# Fitting a nanobody to the helical face of Cas2

How does a binder grip a surface that is both oily and charged? This site on the CRISPR-associated endoribonuclease Cas2 from Euryarchaeota is mostly helical, with aromatic rings set among acidic and basic side chains. A nanobody has to cover the rings while accommodating the charges around them.

Target sequence: MPSKFVLIAYDITDNSLRNRLVDVLFYFNLQRVQYSVFLGYISETHLNHMVEQIYDDFEHEDVKILIVEICKGCFKNIRSINYDIPKEERKHLVV

Starting nanobody: DVQLVESGGGLVQPGGSLRLSCAASESILSSRLVAWYRQGPGEQRELVAVIFSNGKTDYADSVKGRFTISRDNAKNMVYLLMSNLRPEDTAVYYCNRAGREPWGQGTQVTVSS

Folding the sequences together gives this model.
């Protein structure tokens, strides 16, 4: 199955730069779970496209961005307090 | 967030053209991601075109070569130029920042044979 589960965390204080990243993360249909943390399912093709877009936008900016792919086995072991994190991908959303 | 307002829809013959406009009620579409979506009768909303903050564009396969998304930073506008329209392009068209709530009212495009 080509879908990946990813977590993206960042530390960006400039509002304009932060909004540019946030736009990309929402465009790729990730869910904002904390102010600076997004996660969700994404196809491998879209993940590669998203990562390329993030590099294009930010590689020369003074920002910190962490992109973590989470394997299916590891995903089942995620622990959360007060979050409703989806346990499995049920179907692809069309936006 | 800034509300986006769609306009420019209408009734057009197959093979015709329309230009849709996306305006912000405040401030800036410059340097922001903007995408056009459409929803046909009884269908789910689908992505049509996107323009990223760096100006890079992408299109759904169904509209490649016929539609062009563009941005005019001086006017704070994003456009969708639709050419060689087909009946299957009939839909309500929405512009949106990254597929997020809230959605505008959209603008109806009807391609009638």
């Amino acid at each position: 199955m080509p879908s990946k589960f990813v977590l993206i965390a960042y530390d960006i204080t400039d509002n304009s730069l932060r909004n540019r990243l946030v736009d990309v993360l929402f465009y790729f249909n990730l869910q904002r779970v904390q102010y600076s943390v997004f996660l969700g399912y994404i196809s491998e093709t879209h993940l590669n496209h998203m990562v390329e877009q993030i590099y294009d936008d930010f590689e020369h900016e003074d920002v910190k961005i962490l992109i973590v792919e989470i394997c299916k086995g590891c995903f089942k072991n995620i622990r959360s307090i007060n979050y409703d994190i989806p346990k499995e991908e049920r179907k692809h959303l069309v936006v | 967030d800034v509300q986006l307002v769609e306009s420019g829809g209408g009734l057009v013959q197959p093979g015709g053209s329309l230009r849709l406009s996306c305006a912000a009620s405040e401030s800036i579409l410059s340097s922001r991601l903007v995408a056009w979506y459409r929803q046909g009768p009884g269908e789910q909303r689908e992505l049509v075109a996107v323009i990223f903050s760096n100006g890079k564009t992408d299109y759904a396969d169904s509209v490649k070569g016929r539609f062009t998304i563009s941005r005019d930073n001086a006017k704070n506008m994003v456009y969708l130029l639709m050419s060689n329209l087909r009946p299957e392009d009939t839909a309500v068209y929405y512009c949106n920042r990254a597929g997020r709530e809230p959605w505008g009212q959209g603008t109806q495009v009807t391609v009638s044979s």

Numbering runs sequentially along each chain, not by an antibody scheme. Every structure here is computed, and each swap's effect is inferred from those predictions rather than measured. Swaps are always in the nanobody, and each variant is compared with the working design, the best so far.

## Leu33 to Tyr, Ser53 to Val, Lys56 to Leu and Arg100 to Met

Q: What happens when all three binding loops change together?

A: The variant is a far poorer predicted binder, with no reliable pose. In the starting design, Leu33 lies against the target's Asp23, Val24 and Tyr27, Ser53 against its Arg20 and Arg100 against its Phe26, while Lys56 forms a salt bridge with its Asp56. Crowding or lost charge could matter, but no swap is isolated.

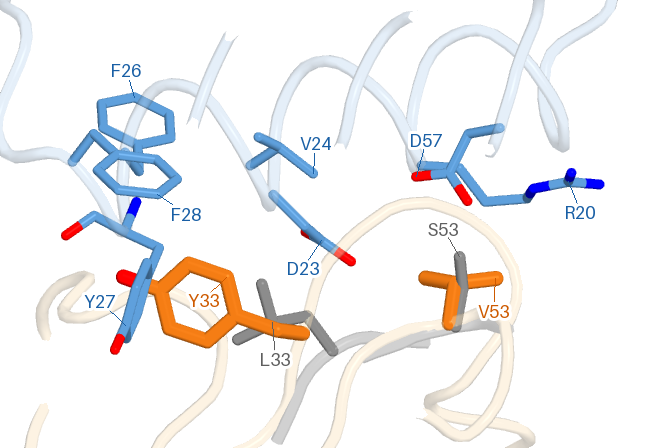
Leu33 to Tyr and Ser53 to Val, overlaid on the earlier pose near target Arg20 and Tyr27, with old side chains gray, new ones orange and target residues blue. Dashes in these pictures mark polar contacts in a single prediction; only those that persist from model to model count as bonds in the text.

## Val50 to Pro and Arg100 to Asn

Q: How do a proline in CDR2 and a short amide in CDR3 fare?

A: They are predicted to impair binding. Pro50 keeps valine's contact with target Tyr27 and adds one with target Val95, and Asn100 still meets target Phe26. These contacts do not explain the decline, though proline may strain the backbone.

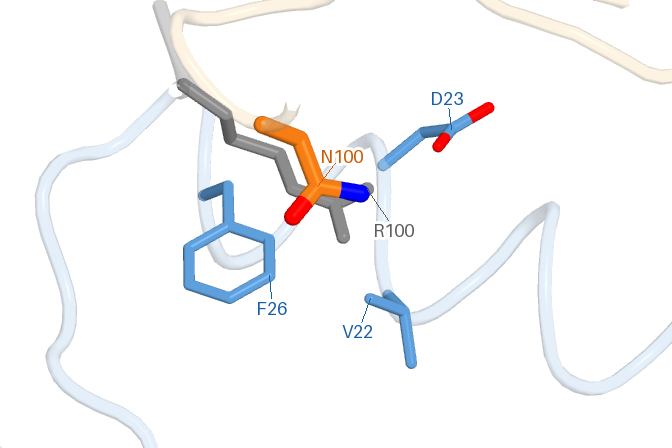
Arg100 to Asn beside target Val22, Asp23 and Phe26.

## Ala98 to Gly

Q: What does removing one methyl group from CDR3 do?

A: It is predicted to improve binding, and Gly98 enters the working design. Alanine rests against the target's Asp23, Phe26 and Tyr27. Glycine instead makes a backbone-to-backbone hydrogen bond with Tyr27, and the nanobody's Ala35 now touches that tyrosine too. Losing the methyl probably lets the loop settle closer.

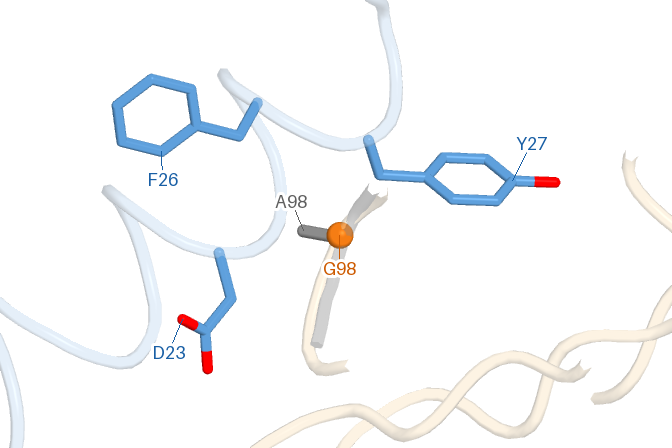
Ala98 to Gly beside target Asp23, Phe26 and Tyr27.

## Arg32 to Gly and Phe52 to Tyr

Q: What if CDR1 loses an arginine and CDR2 gains a hydroxyl?

A: Predicted binding is much poorer, and the pose becomes uncertain. Glycine cannot reproduce Arg32's salt bridge to target Asp23 or its packing against target Asn19. Tyrosine adds a polar tip to a ring that sits against the target's Tyr27 and Gln53. Either could be responsible.

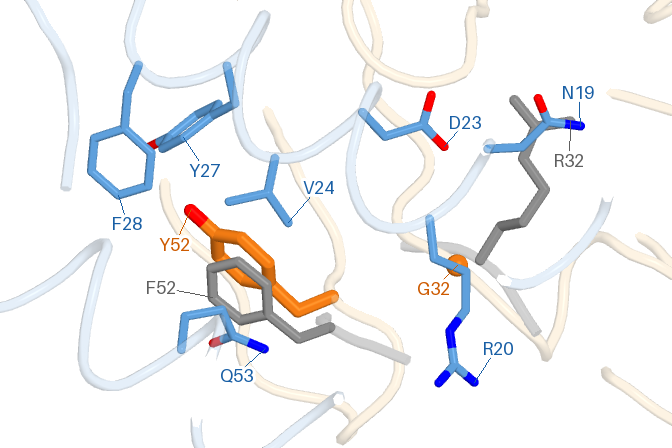
Phe52 to Tyr and Arg32 to Gly, with target Asn19, Asp23, Tyr27 and Gln53.

## Ser53 to Asp

Q: How does an acid fare at this CDR2 position?

A: This swap is predicted to impair binding severely, leaving no dependable pose. In the working design, Ser53 touches target Arg20 and hydrogen-bonds to target Asp57. Aspartate might pair with the arginine, but repulsion from Asp57 plausibly outweighs that.

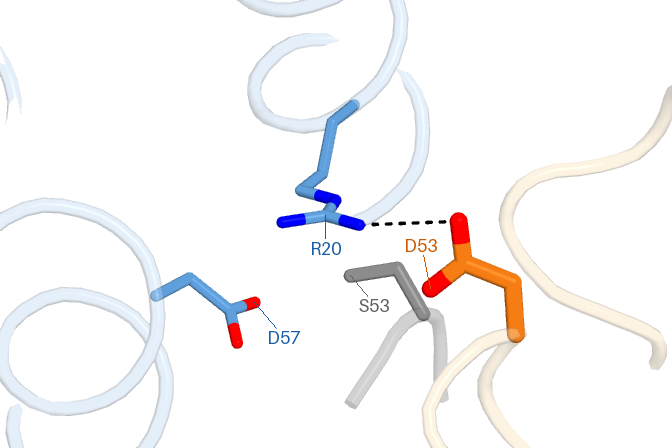
Ser53 to Asp with target Arg20 and Asp57.

## Phe52 to Val, Asn54 to Arg, Gly98 to Ser and Arg100 to Asn

Q: What comes of reshaping CDR2 and CDR3 together?

A: The result is a far poorer predicted binder whose placement is unresolved. The swaps remove Phe52's ring, Asn54's hydrogen-bonding amide beside target Gln53, and the salt bridge Arg100 now makes with target Asp23. Ser98 also adds bulk where the backbone meets target Tyr27. Their effects cannot be separated.

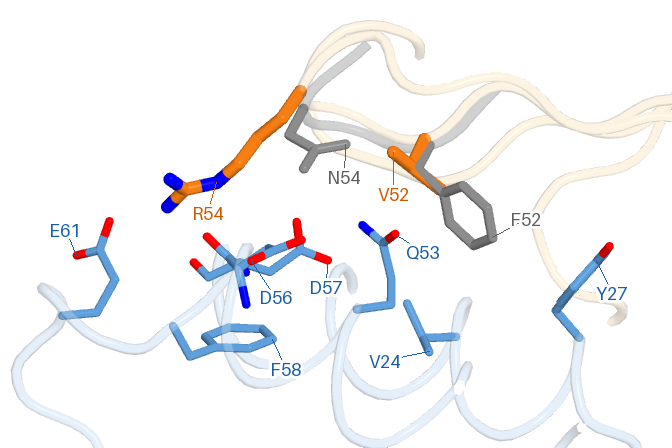
Asn54 to Arg and Phe52 to Val, overlaid on the earlier pose near target Tyr27, Gln53 and Asp56.

## Arg32 to Val and Leu33 to Thr

Q: What do two short, branched residues do in CDR1?

A: They are predicted to impair binding greatly, and no trustworthy pose emerges. Valine cannot replace Arg32's charge pairing with target Asp23. Threonine offers less nonpolar surface than leucine to the target's Val24 and Tyr27. Both losses may contribute.

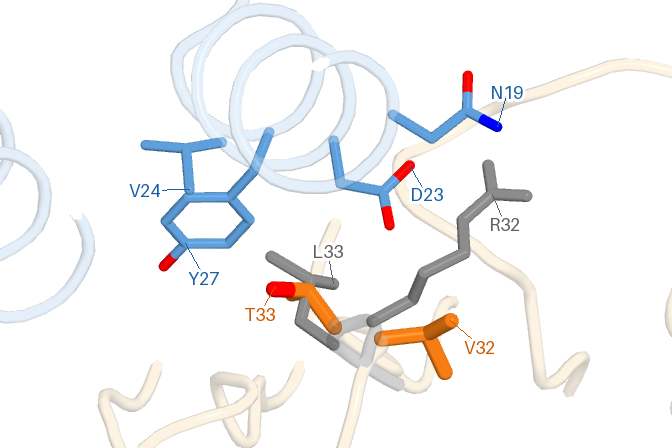
Leu33 to Thr and Arg32 to Val, with target Asn19, Asp23, Val24 and Tyr27.

## Phe52 to Ala

Q: What happens when this CDR2 side chain shrinks to a methyl?

A: The variant is a much poorer predicted binder, with no clear docking position. Alanine is too short to cover the target's Tyr27 and Gln53 as phenylalanine does. Since nothing else changes, this is direct evidence that the modelled interface depends on a substantial side chain here.

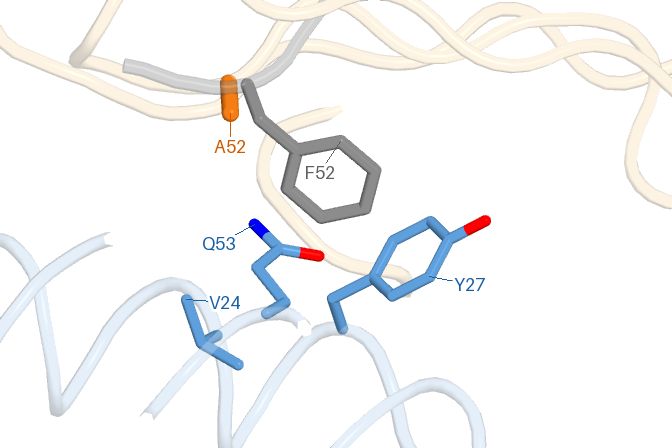
Phe52 to Ala with target Val24, Tyr27 and Gln53.

## Arg97 to Glu

Q: How does a charge reversal in CDR3 play out?

A: It is predicted to impair binding sharply. Arg97 lies against target Asp23, whereas glutamate hardly reaches it. The nanobody's Ala35 also loses target Tyr27, while its Asp58 picks up target Val95. An acid near Asp23 probably repels it and unsettles the neighbouring packing.

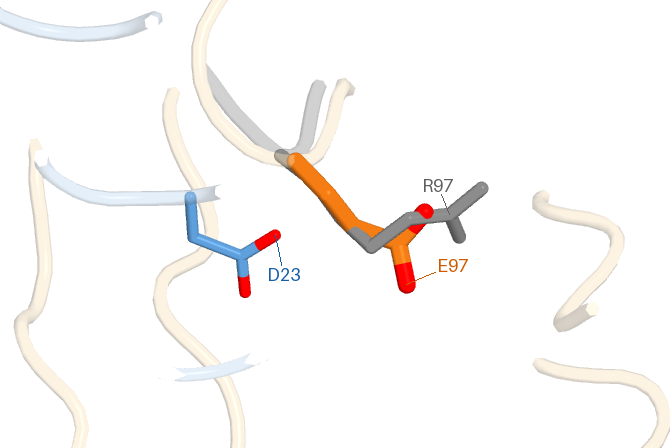
Arg97 to Glu beside target Asp23.

## Leu33 to Phe, Ala35 to Pro, Lys56 to Arg and Gly98 to Ser

Q: What if four positions take larger side chains?

A: Predicted binding is far poorer, without a credible pose. Leu33, Ala35 and Gly98 all meet target Tyr27 in the working design, so crowding there is a reasonable guess. Arg56 retains the charge that pairs with target Asp56, but its own effect is unknown.

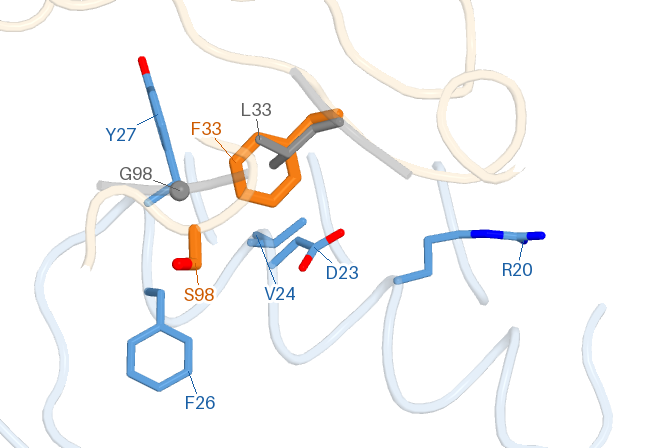
Leu33 to Phe and Gly98 to Ser, overlaid on the earlier pose near target Asp23, Phe26 and Tyr27.

## Arg97 to Asn and Arg100 to Gln

Q: What if two CDR3 arginines become neutral amides?

A: The variant is a better predicted binder, and both swaps join the working design. Gln100 replaces the salt bridge to target Asp23 with a hydrogen bond and stays against target Phe26. Leu33 regains a backbone hydrogen bond to Asp23, while Asn54 loses its bond to target Gln53.

Asn97 only grazes Asp23, just as Glu97 does, suggesting that glutamate's problem is its charge rather than the lost contact. With Arg32 still present, Asp23 may not need more arginines.

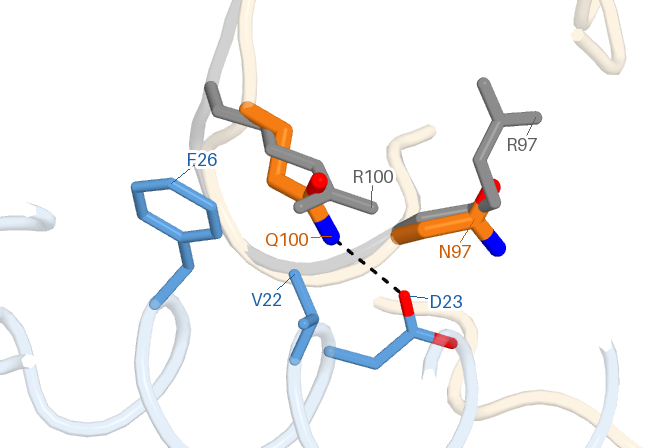
Arg100 to Gln and Arg97 to Asn, with target Val22, Asp23 and Phe26.

## Leu29 to Asp and Tyr59 to Phe

Q: What follows from a new acid in CDR1 and one less hydroxyl in CDR2?

A: Predicted binding is essentially unchanged, so neither swap is kept. Neither original residue touches the target consistently, nor does Phe59. Asp29 hydrogen-bonds to target Ser16, and Asn54 recovers its bond to target Gln53. However, Ser31 and Leu33 lose backbone bonds to the target's Arg20 and Asp23 respectively, so gains and losses may cancel.

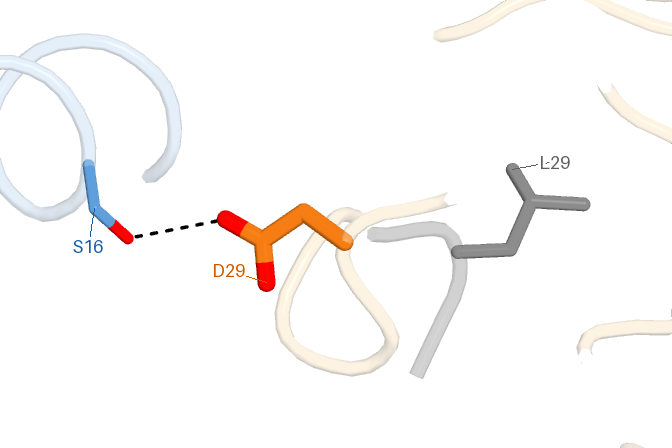
Leu29 to Asp beside target Ser16.

## Ser31 to Lys, Arg32 to Gly, Leu33 to Ile and Lys56 to Arg

Q: How does a rewritten stretch of CDR1 fare alongside an arginine in CDR2?

A: This is a far poorer predicted binder. Lys31 lacks serine's backbone bond to target Arg20, Gly32 gives up the salt bridge to target Asp23, and Ile33 loses target Val24 and the backbone bond to Asp23. Arg56 forms salt bridges with the target's Glu52 and Asp56, improving on lysine's faint contacts, but apparently cannot offset the CDR1 losses.

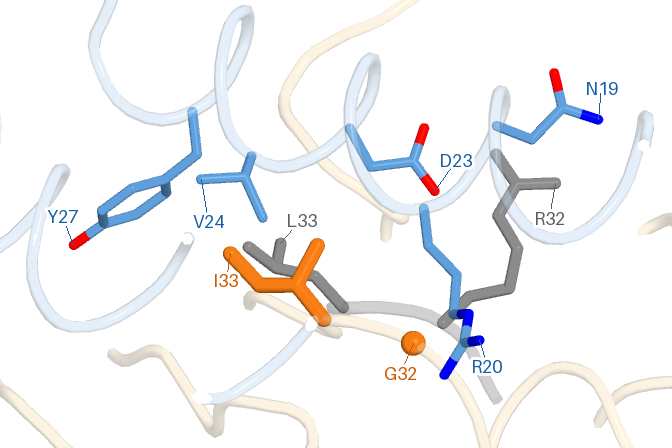
Leu33 to Ile and Arg32 to Gly, with target Asn19, Asp23, Val24 and Tyr27.

## Ile28 to Ser, Leu29 to Asp, Ser31 to Arg and Gly99 to Asn

Q: What do more polar residues in CDR1 and CDR3 bring?

A: Together they are predicted to improve binding, and all four enter the working design. The nanobody's Asp29 forms a salt bridge with target Arg20, and Arg31 packs against that arginine in place of serine's backbone bond. Asn99 hydrogen-bonds to the target's Asn29, where glycine has no lasting contact. Position 28 stays off the interface.

Asn54 regains its bond to target Gln53, while Ser53 loses its hold on target Arg20 and Asp57, and Leu33 its backbone bond. The new polar pairs may drive the gain, but Asp29 also appears in a variant that changes little, so it cannot take sole credit.

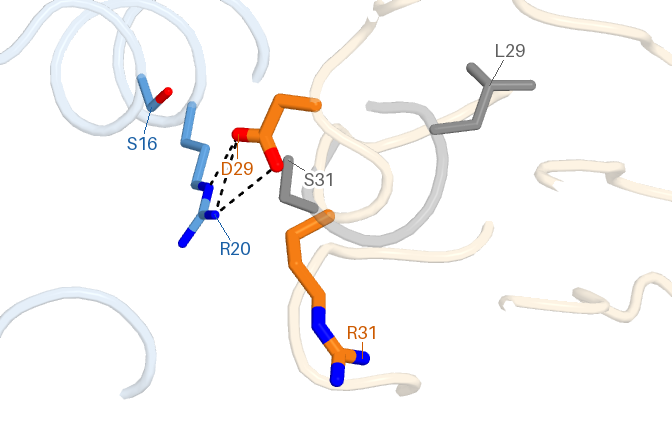
Ser31 to Arg and Leu29 to Asp, with target Ser16 and Arg20.

## Phe52 to Trp

Q: What does a larger ring do in CDR2?

A: It leaves predicted binding about the same, and Phe52 stays. Tryptophan keeps the target's Tyr27 and Gln53 and also reaches its Val24 and Phe28. Meanwhile Leu33 loses Tyr27, Asn54 loses its hydrogen bond and Lys56 loses a salt bridge to target Glu52. The bigger ring seems to gain contact at its neighbours' expense.

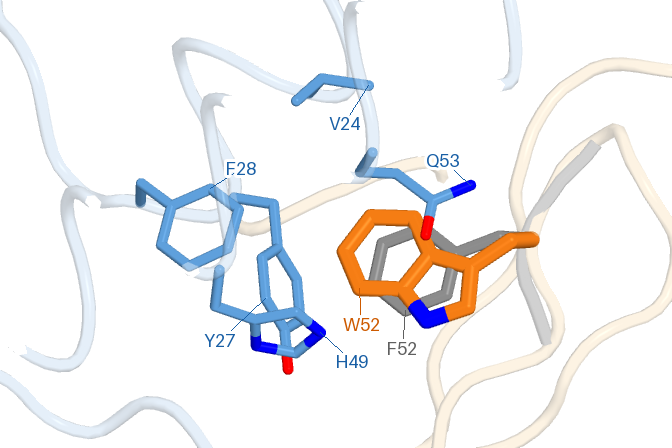
Phe52 to Trp with target Val24, Tyr27, Phe28 and Gln53.

## Arg31 to Ser, Phe52 to Leu, Ser53 to Gly and Gly98 to Asp

Q: What if three side chains shrink and CDR3 gains an acid?

A: The combination is predicted to impair binding heavily, and its pose is unreliable. Arg31's packing against target Arg20 and Phe52's ring are both at stake, whereas Ser53 is only lightly engaged. Asp98 puts bulk and charge where glycine's backbone meets target Tyr27. No individual cause is established.

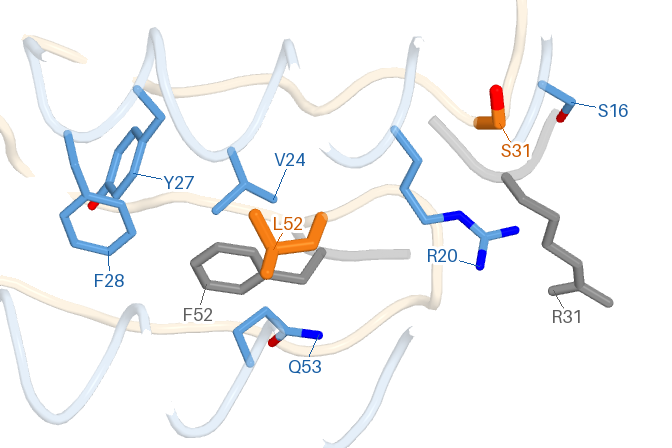
Phe52 to Leu and Arg31 to Ser, with target Arg20, Tyr27 and Gln53.

## The final design

The best design carries Ile28 to Ser, Leu29 to Asp, Ser31 to Arg, Arg97 to Asn, Ala98 to Gly, Gly99 to Asn and Arg100 to Gln. It is a far better predicted binder than the start, with a confidently modelled interface.

Final nanobody: DVQLVESGGGLVQPGGSLRLSCAASESSDSRRLVAWYRQGPGEQRELVAVIFSNGKTDYADSVKGRFTISRDNAKNMVYLLMSNLRPEDTAVYYCNNGNQEPWGQGTQVTVSS

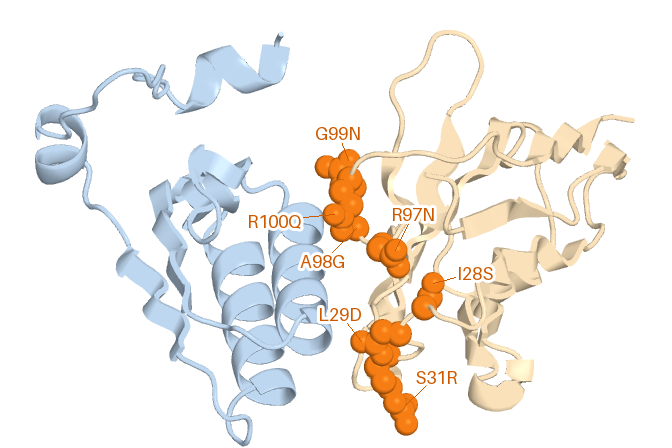
The whole final complex, with the target pale blue, the nanobody pale orange and side chains that differ from the start as orange spheres.

## What this target wants

The predictions favor a close, nonpolar surround for target Tyr27, supplied by the nanobody's Leu33, Ala35, Val50, Phe52 and framework Leu47. Position 52 suits a large aromatic, with tryptophan offering no advantage over phenylalanine. Glycine suits position 98, apparently by letting the backbone bond to Tyr27.

Around that core, they favor matched polar partners. Arg32 pairs with target Asp23, Asp29 and Arg31 engage target Arg20, and Lys56 meets target Glu52 and Asp56. Among the amides, Asn54 bonds to target Gln53, Asn99 to target Asn29, and Gln100 to Asp23 while resting on target Phe26. Support for these comes from modelled contacts and combined swaps, so each is less certain individually.

The clearest things to avoid are acids at nanobody positions 53 and 97, near the target's own aspartates, and shrinking Phe52 to alanine. Every variant that replaces Arg32 or Leu33 is also a far poorer predicted binder, though always alongside other swaps, so the predictions favor keeping both.